The target was a tetratricopeptide repeat protein from Bacteroides stercoris: MKWFILSFIGVLLWSCQGKTSSGTDGDEQVSVPDTVLAYKYKESGKKKSANGNQHGAIDDYTKAICFNPNYDTAYHNRGVVKAAIGDYNGAISDYNKAIEIIRKYVFRRTWI

The starting nanobody, numbered sequentially along its chain, was: QVQLVESGGGLVRPGGSLRLSCAASGSISNFNILGWYRQAPGKQRELVARIAKYGIIDYADSVKGRFTISRDNAKNAVYLQMNSLKPEDTAVYYCNALSFNGPEEDYWGQGTQVTVSS

Backbone model:
């Protein structure tokens, strides 16, 4: 019951916070991305979009981003779906984030 | 997992052109950054050109205006068109593919020799 309440509240409030690697409640430690789970949600969102479930796709891409905040593909795909349902400002914001992630990674890779 | 094989290198006169190809053994559409690097004798490996998702392309200053990177996702290939070649372009050219959609994956080809000489 207590764990269930934390999980429910966490879904509403912490959907962009990871719990996967800390193992300690109440820590303010930066969460380590769960890239495997993020990939699963990105693939699920892609399937939902292909089947016409655009809001379900956005939710899944949002979960993918929550588990991996540097997931440029999830941002880009969420932007495509947001544009398709007329959320053009949301789409532009997501596209800009995808580009920002790539640019940061490109600058980091100049140090080989 | 993914193999990269370069081709199109060789001997060319100054002012000549070459087109390098990099064939991937799998899909390149999911790689975040694809690129060409080169290493001349006695020098460190350096960036030549890279093409990232979302239209991001970057060139070394020494090759701007002479070299063009492109990709063909249907053929799983990356290309480097090299025009107006100079002796200082002589090097082994390496294809590189980088993914960070999951665990970071960084793939390199074995290289192809480009020699610009009279």

All structures and outcomes here were computed predictions, and none was confirmed by experiment.

The first round made the mutation L98A in the binder's CDR3, and by the model the design was about as likely to bind as before. Leucine had rested against the target's Y105 and R109, whereas alanine reached only R109, which also gained a hydrogen bond from the binder's N96. The extra bulk of leucine seemed dispensable, but the starting design was kept.

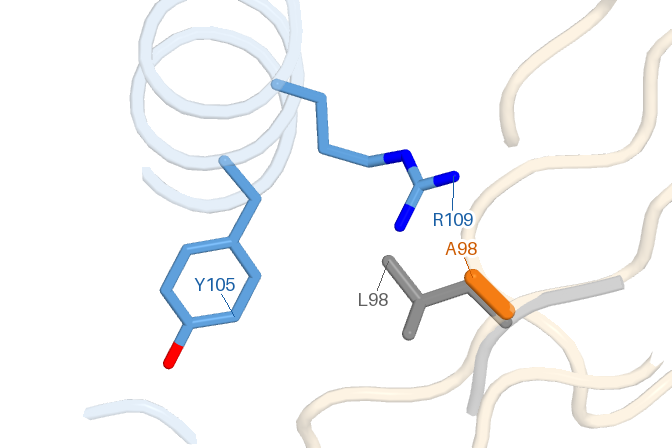
L98A beside target Y105 and R109, with the old side chain in gray, the new one in orange and target residues in blue. The close-ups each come from a single predicted structure, whose polar contacts are dashed; the text counts only contacts that most of the models share.

Round two tried F100W in the same loop, with no real change in the predicted likelihood of binding. Like phenylalanine, tryptophan lay against the target's I102 and Y105, and it added hydrogen bonds to target D72 and the backbone of N70. Elsewhere the binder's N96 bonded to target R109, while its N32 left target I102. The added contacts brought no net benefit, and phenylalanine stayed.

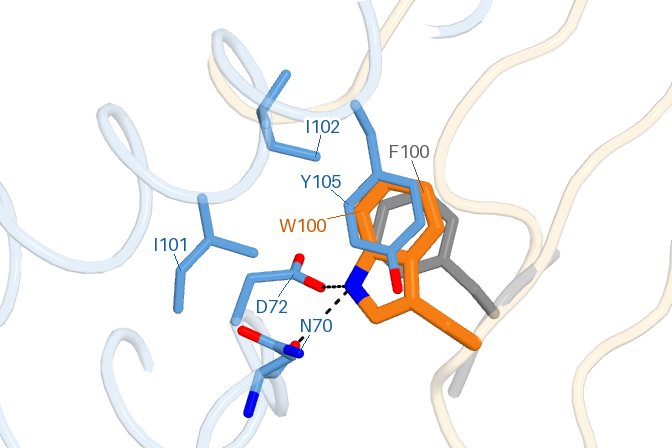
F100W with target N70, D72, I101, I102 and Y105.

In round three, I33V in CDR1 left the modelled chance of binding about the same. Isoleucine had touched Y105 and V106 on a target helix, and valine, one carbon smaller, touched only V106. The contact with Y105 apparently contributed little from this position. The mutation was not carried forward.

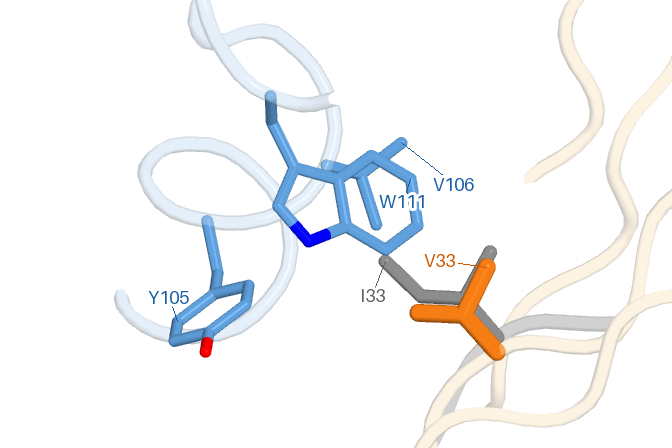
I33V with target Y105, V106 and W111.

Round four introduced Y54L in CDR2, and the model found the variant far less likely to bind. Tyrosine had nestled among the target's D72, H76, A98, I99 and I102, hydrogen bonding to both the side chain and the backbone of D72. The leucine variant could not be placed reliably on the target. Leucine has neither a flat ring nor a hydroxyl, so the mutation probably removed an anchor, and it was discarded.

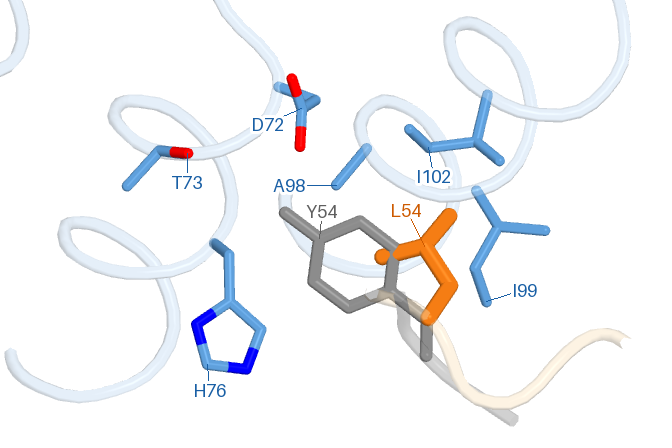
Y54L, laid onto the earlier design's pose, with target D72, T73, H76, A98, I99 and I102.

With R50N in CDR2, round five produced a design that was more likely to bind, by the model. Both arginine and asparagine touched the target's V106, and the gains appeared in the binder's framework: Y37 hydrogen bonded to the backbone of target R109, R45 met target I112, and L47 formed a backbone-to-backbone hydrogen bond with target T110. The binder's N32 lost touch with target I102. Removing a long, positive side chain near the target's R109 may have let the framework settle closer. This became the best design so far.

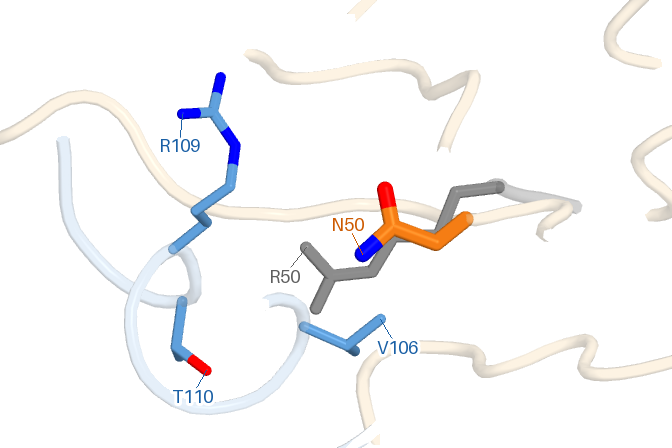
R50N with target V106, R109 and T110.

Round six tested I56L in CDR2, which was predicted to be about as likely to bind as the best design so far. Isoleucine had contacted the target's I99, I102 and R103, and leucine kept I99 and I102. The patch seemed to accept either hydrophobic shape, and isoleucine was retained.

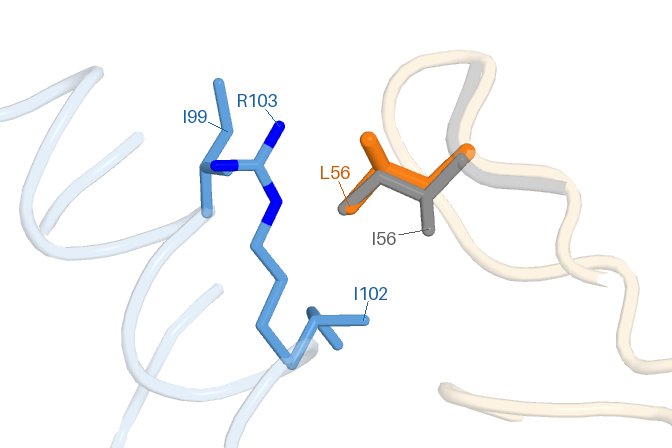
I56L with target I99, I102 and R103.

The CDR3 mutation D106E, in round seven, made binding neither more nor less likely in the model. The longer glutamate preserved the salt bridge to the target's R109. The binder's Y37 moved its hydrogen bond from that arginine's backbone to its side chain and stopped leaning against it, and the binder's R45 lost target I112. Aspartate remained in place.

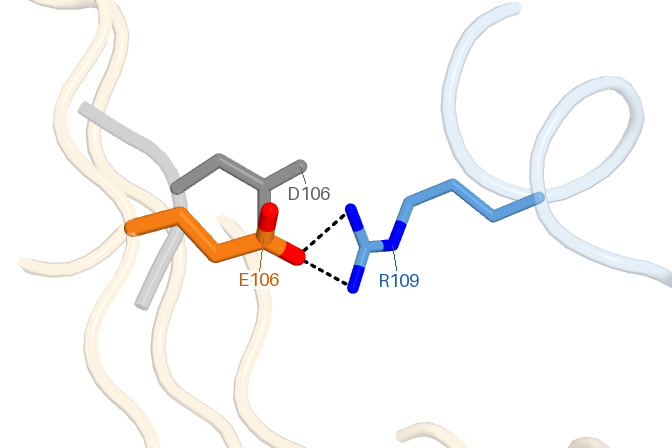
D106E with target R109.

Round eight combined F100K and N101D in CDR3, and the model rated the result more likely to bind. Phenylalanine had by now been touching the target's D72, I101, I102 and Y105, of which lysine kept only Y105. Asparagine had lain against target Y71 and hydrogen bonded to T73. Aspartate instead bonded to target Y71, touched Y39 and formed a salt bridge with K42, although it sat close to the like charge of target E43.

The binder's P103 also reached target V36 and its N32 regained target I102, while contacts made by its R45, L47 and N50 were lost. Extending the loop's reach to the target helix bearing K42 plausibly outweighed these losses, but neither mutation was tested alone, so neither could take the credit. Both were carried forward.

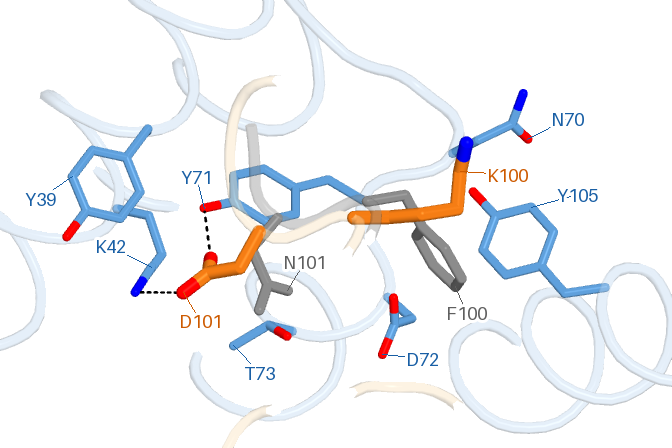
N101D and F100K with target Y39, K42, N70, Y71, D72, T73 and Y105.

Round nine paired Y54W in CDR2 with D101A in CDR3, and binding became far less likely by the model. Tryptophan occupied much the same site as tyrosine and still hydrogen bonded to the side chain of target D72, but it lost the bond to that residue's backbone and the contact with target I99. Alanine made no lasting contact, giving up the salt bridge to target K42 and the bond to Y71. Either mutation could have caused the decline, and both were dropped.

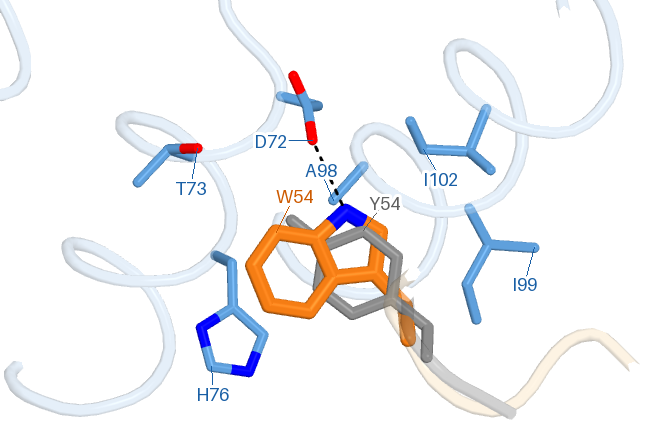
Y54W with target D72, T73, H76, A98, I99 and I102.

In round ten, I56E in CDR2 sharply lowered the predicted likelihood of binding. Isoleucine had covered the target's I102 and R103, whereas glutamate touched only I99 and formed no salt bridge with R103. Hydrogen bonds from the binder's K53 to target T73 and from its Y37 to the backbone of target R109 also disappeared. Since leucine had been tolerated, the likely problem was a charge placed against a largely hydrophobic patch. Isoleucine stayed.

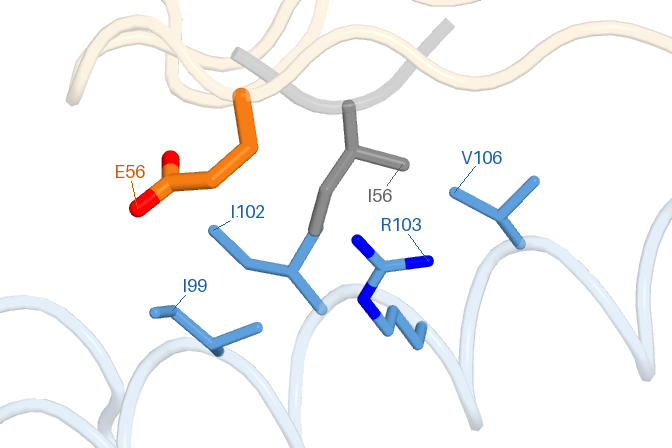
I56E with target I99, I102, R103 and V106.

Round eleven made N50F and Y54H together in CDR2, giving a design that the model considered far less likely to bind. Asparagine had only grazed the target's V106 and R109, and phenylalanine pressed against I102 and V106. Histidine, however, retained only target H76 from tyrosine's site and made no hydrogen bond to D72. The binder shifted, and its N32 traded a bond to target D72 for one to T73. Loss of the tyrosine was a plausible cause, though the added bulk at position 50 could have contributed. Neither mutation was kept.

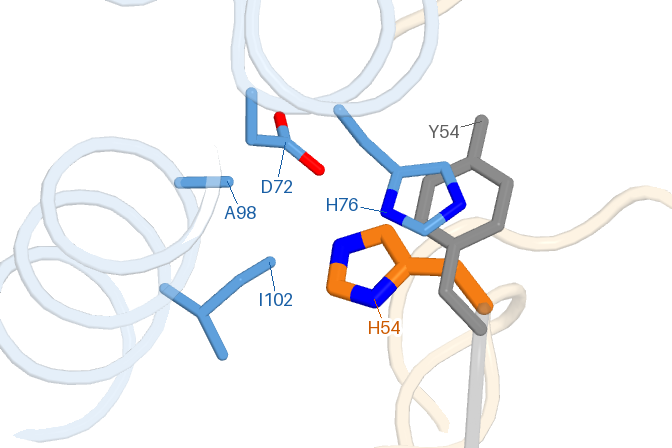
Y54H, with the old binder laid onto the new pose, beside target D72, H76, A98 and I102.

N50S in CDR2 and K100D in CDR3 followed in round twelve, and the modelled chance of binding fell steeply. Serine touched the target's V106, and aspartate exchanged lysine's contact with target Y105 for a hydrogen bond to T73. The binder moved, its Y37 leaving target R109 and I112 for the backbone of V106. A negative charge near the target's D72 may have been unfavorable, but its effect could not be separated from that of the serine. The pair was set aside.

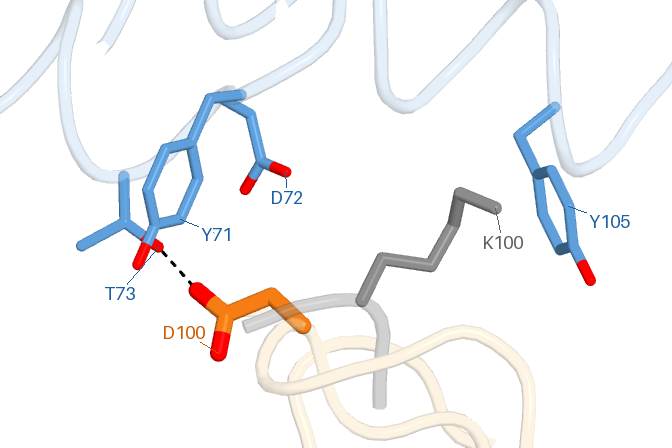
K100D with target Y71, D72, T73 and Y105.

Round thirteen tried Y54M alone, which left the design far less likely to bind, by the model. Methionine still touched the target's H76, A98 and I102 but lost I99 and all bonding to D72, and the binder changed position. A new salt bridge from its D58 to target R103 did not compensate. As with leucine, hydrophobic character alone seemed insufficient for this CDR2 site, and tyrosine was retained.

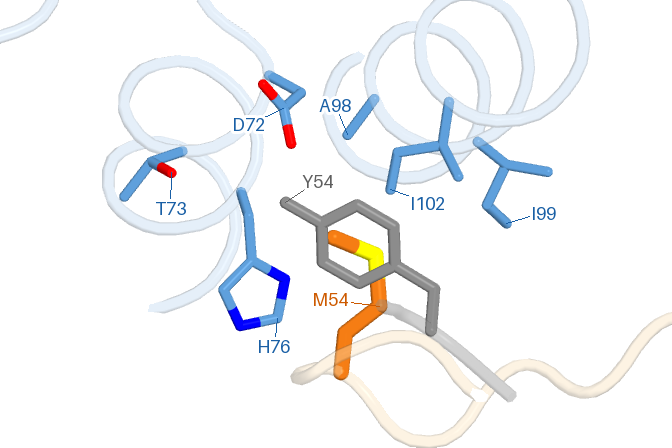
Y54M with target D72, T73, H76, A98, I99 and I102.

In round fourteen, N96G at the base of CDR3 made binding much less likely in the prediction. Asparagine had hydrogen bonded to the target's R109, and glycine had no stable contact. The binder's Y37 also lost its bond to the backbone of target R109, its N32 lost the bond to target D72, and its D58 left target V106. Such scattered losses suggested that glycine had also loosened the loop. The mutation was rejected.

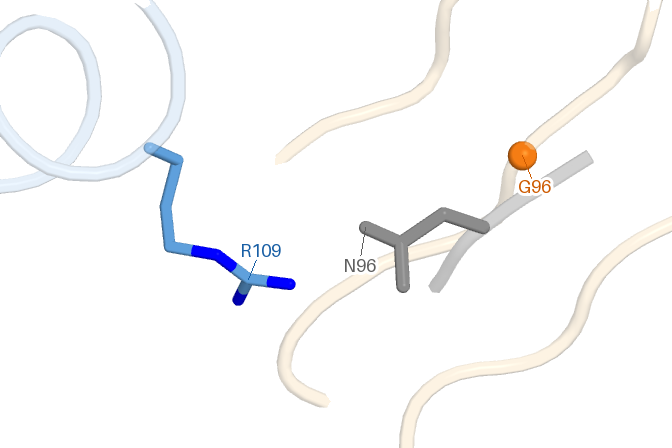
N96G with target R109.

Round fifteen introduced L34M in CDR1, and the model judged the design more likely to bind. Neither leucine nor methionine made consistent contact with the target, so direct contacts did not explain the gain. Elsewhere, the binder's K100 formed a salt bridge with target D72 and a hydrogen bond to the backbone of N70, and its L98 met target Y105, while its N32 left target I102. Position 34 usually faces a nanobody's core, so methionine may have adjusted the loops from beneath. This became the best design so far.

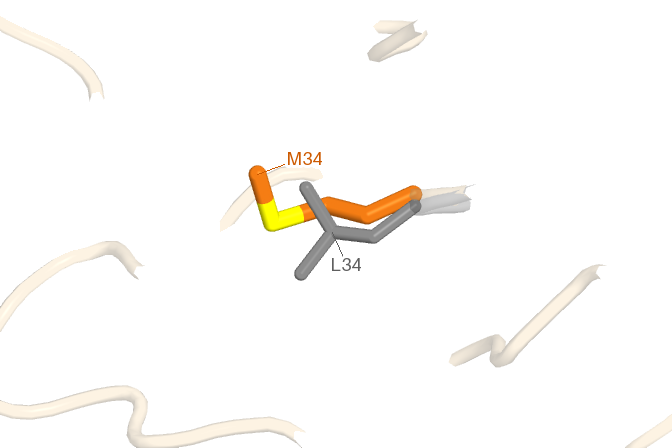
L34M, with no target residue close enough to be drawn.

Round sixteen applied D106E to this new background, where it made the design far less likely to bind, by the model. Glutamate again kept the salt bridge to target R109, but the binder's R45 lost its hydrogen bond to the backbone of target I112, its W108 lost contact with that same residue, and its P103 left target V36. The extra length, harmless in round seven, may have been harder to accommodate once the surrounding contacts had changed. Aspartate was kept.

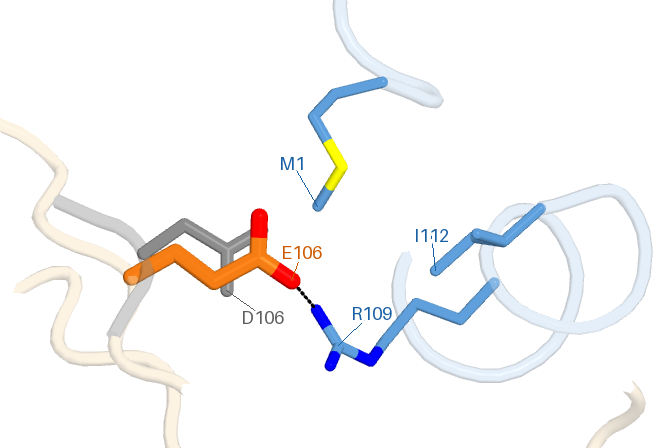
D106E with target M1, R109 and I112.

The best design overall came from round fifteen and carried L34M, R50N, F100K and N101D. By the model it was far more likely to bind than the starting nanobody, and its interface was predicted with confidence.

Its sequence was: QVQLVESGGGLVRPGGSLRLSCAASGSISNFNIMGWYRQAPGKQRELVANIAKYGIIDYADSVKGRFTISRDNAKNAVYLQMNSLKPEDTAVYYCNALSKDGPEEDYWGQGTQVTVSS

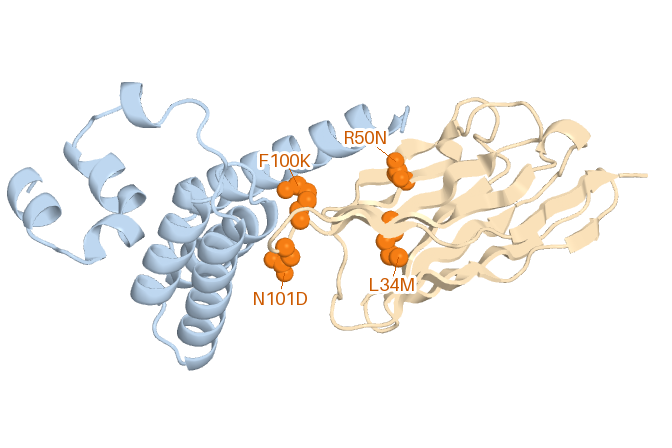
The whole final complex, with the target in pale blue, the binder in pale orange and the side chains that differ from the start as orange spheres.

Against this target, the predictions favored a tyrosine at binder position 54, with its ring among the target's H76, A98, I99 and I102 and its hydroxyl available to D72. Every design that replaced it fared far worse, although only leucine and methionine were tested alone. Beside it, binder position 56 suited a hydrophobic side chain, either isoleucine or leucine. Around the target's R109, the favored binder residues were N96, D106 and the framework's Y37, with asparagine preferred to arginine at position 50. In CDR3, K100 and D101 were favored as a pair, ending up opposite the target's D72 and K42, and methionine at binder position 34 appeared to help indirectly.

The predictions tolerated smaller side chains at binder positions 33 and 98 in the starting design. They argued against giving up Y54, placing glutamate at position 56, reducing N96 to glycine, or lengthening D106 in the final interface.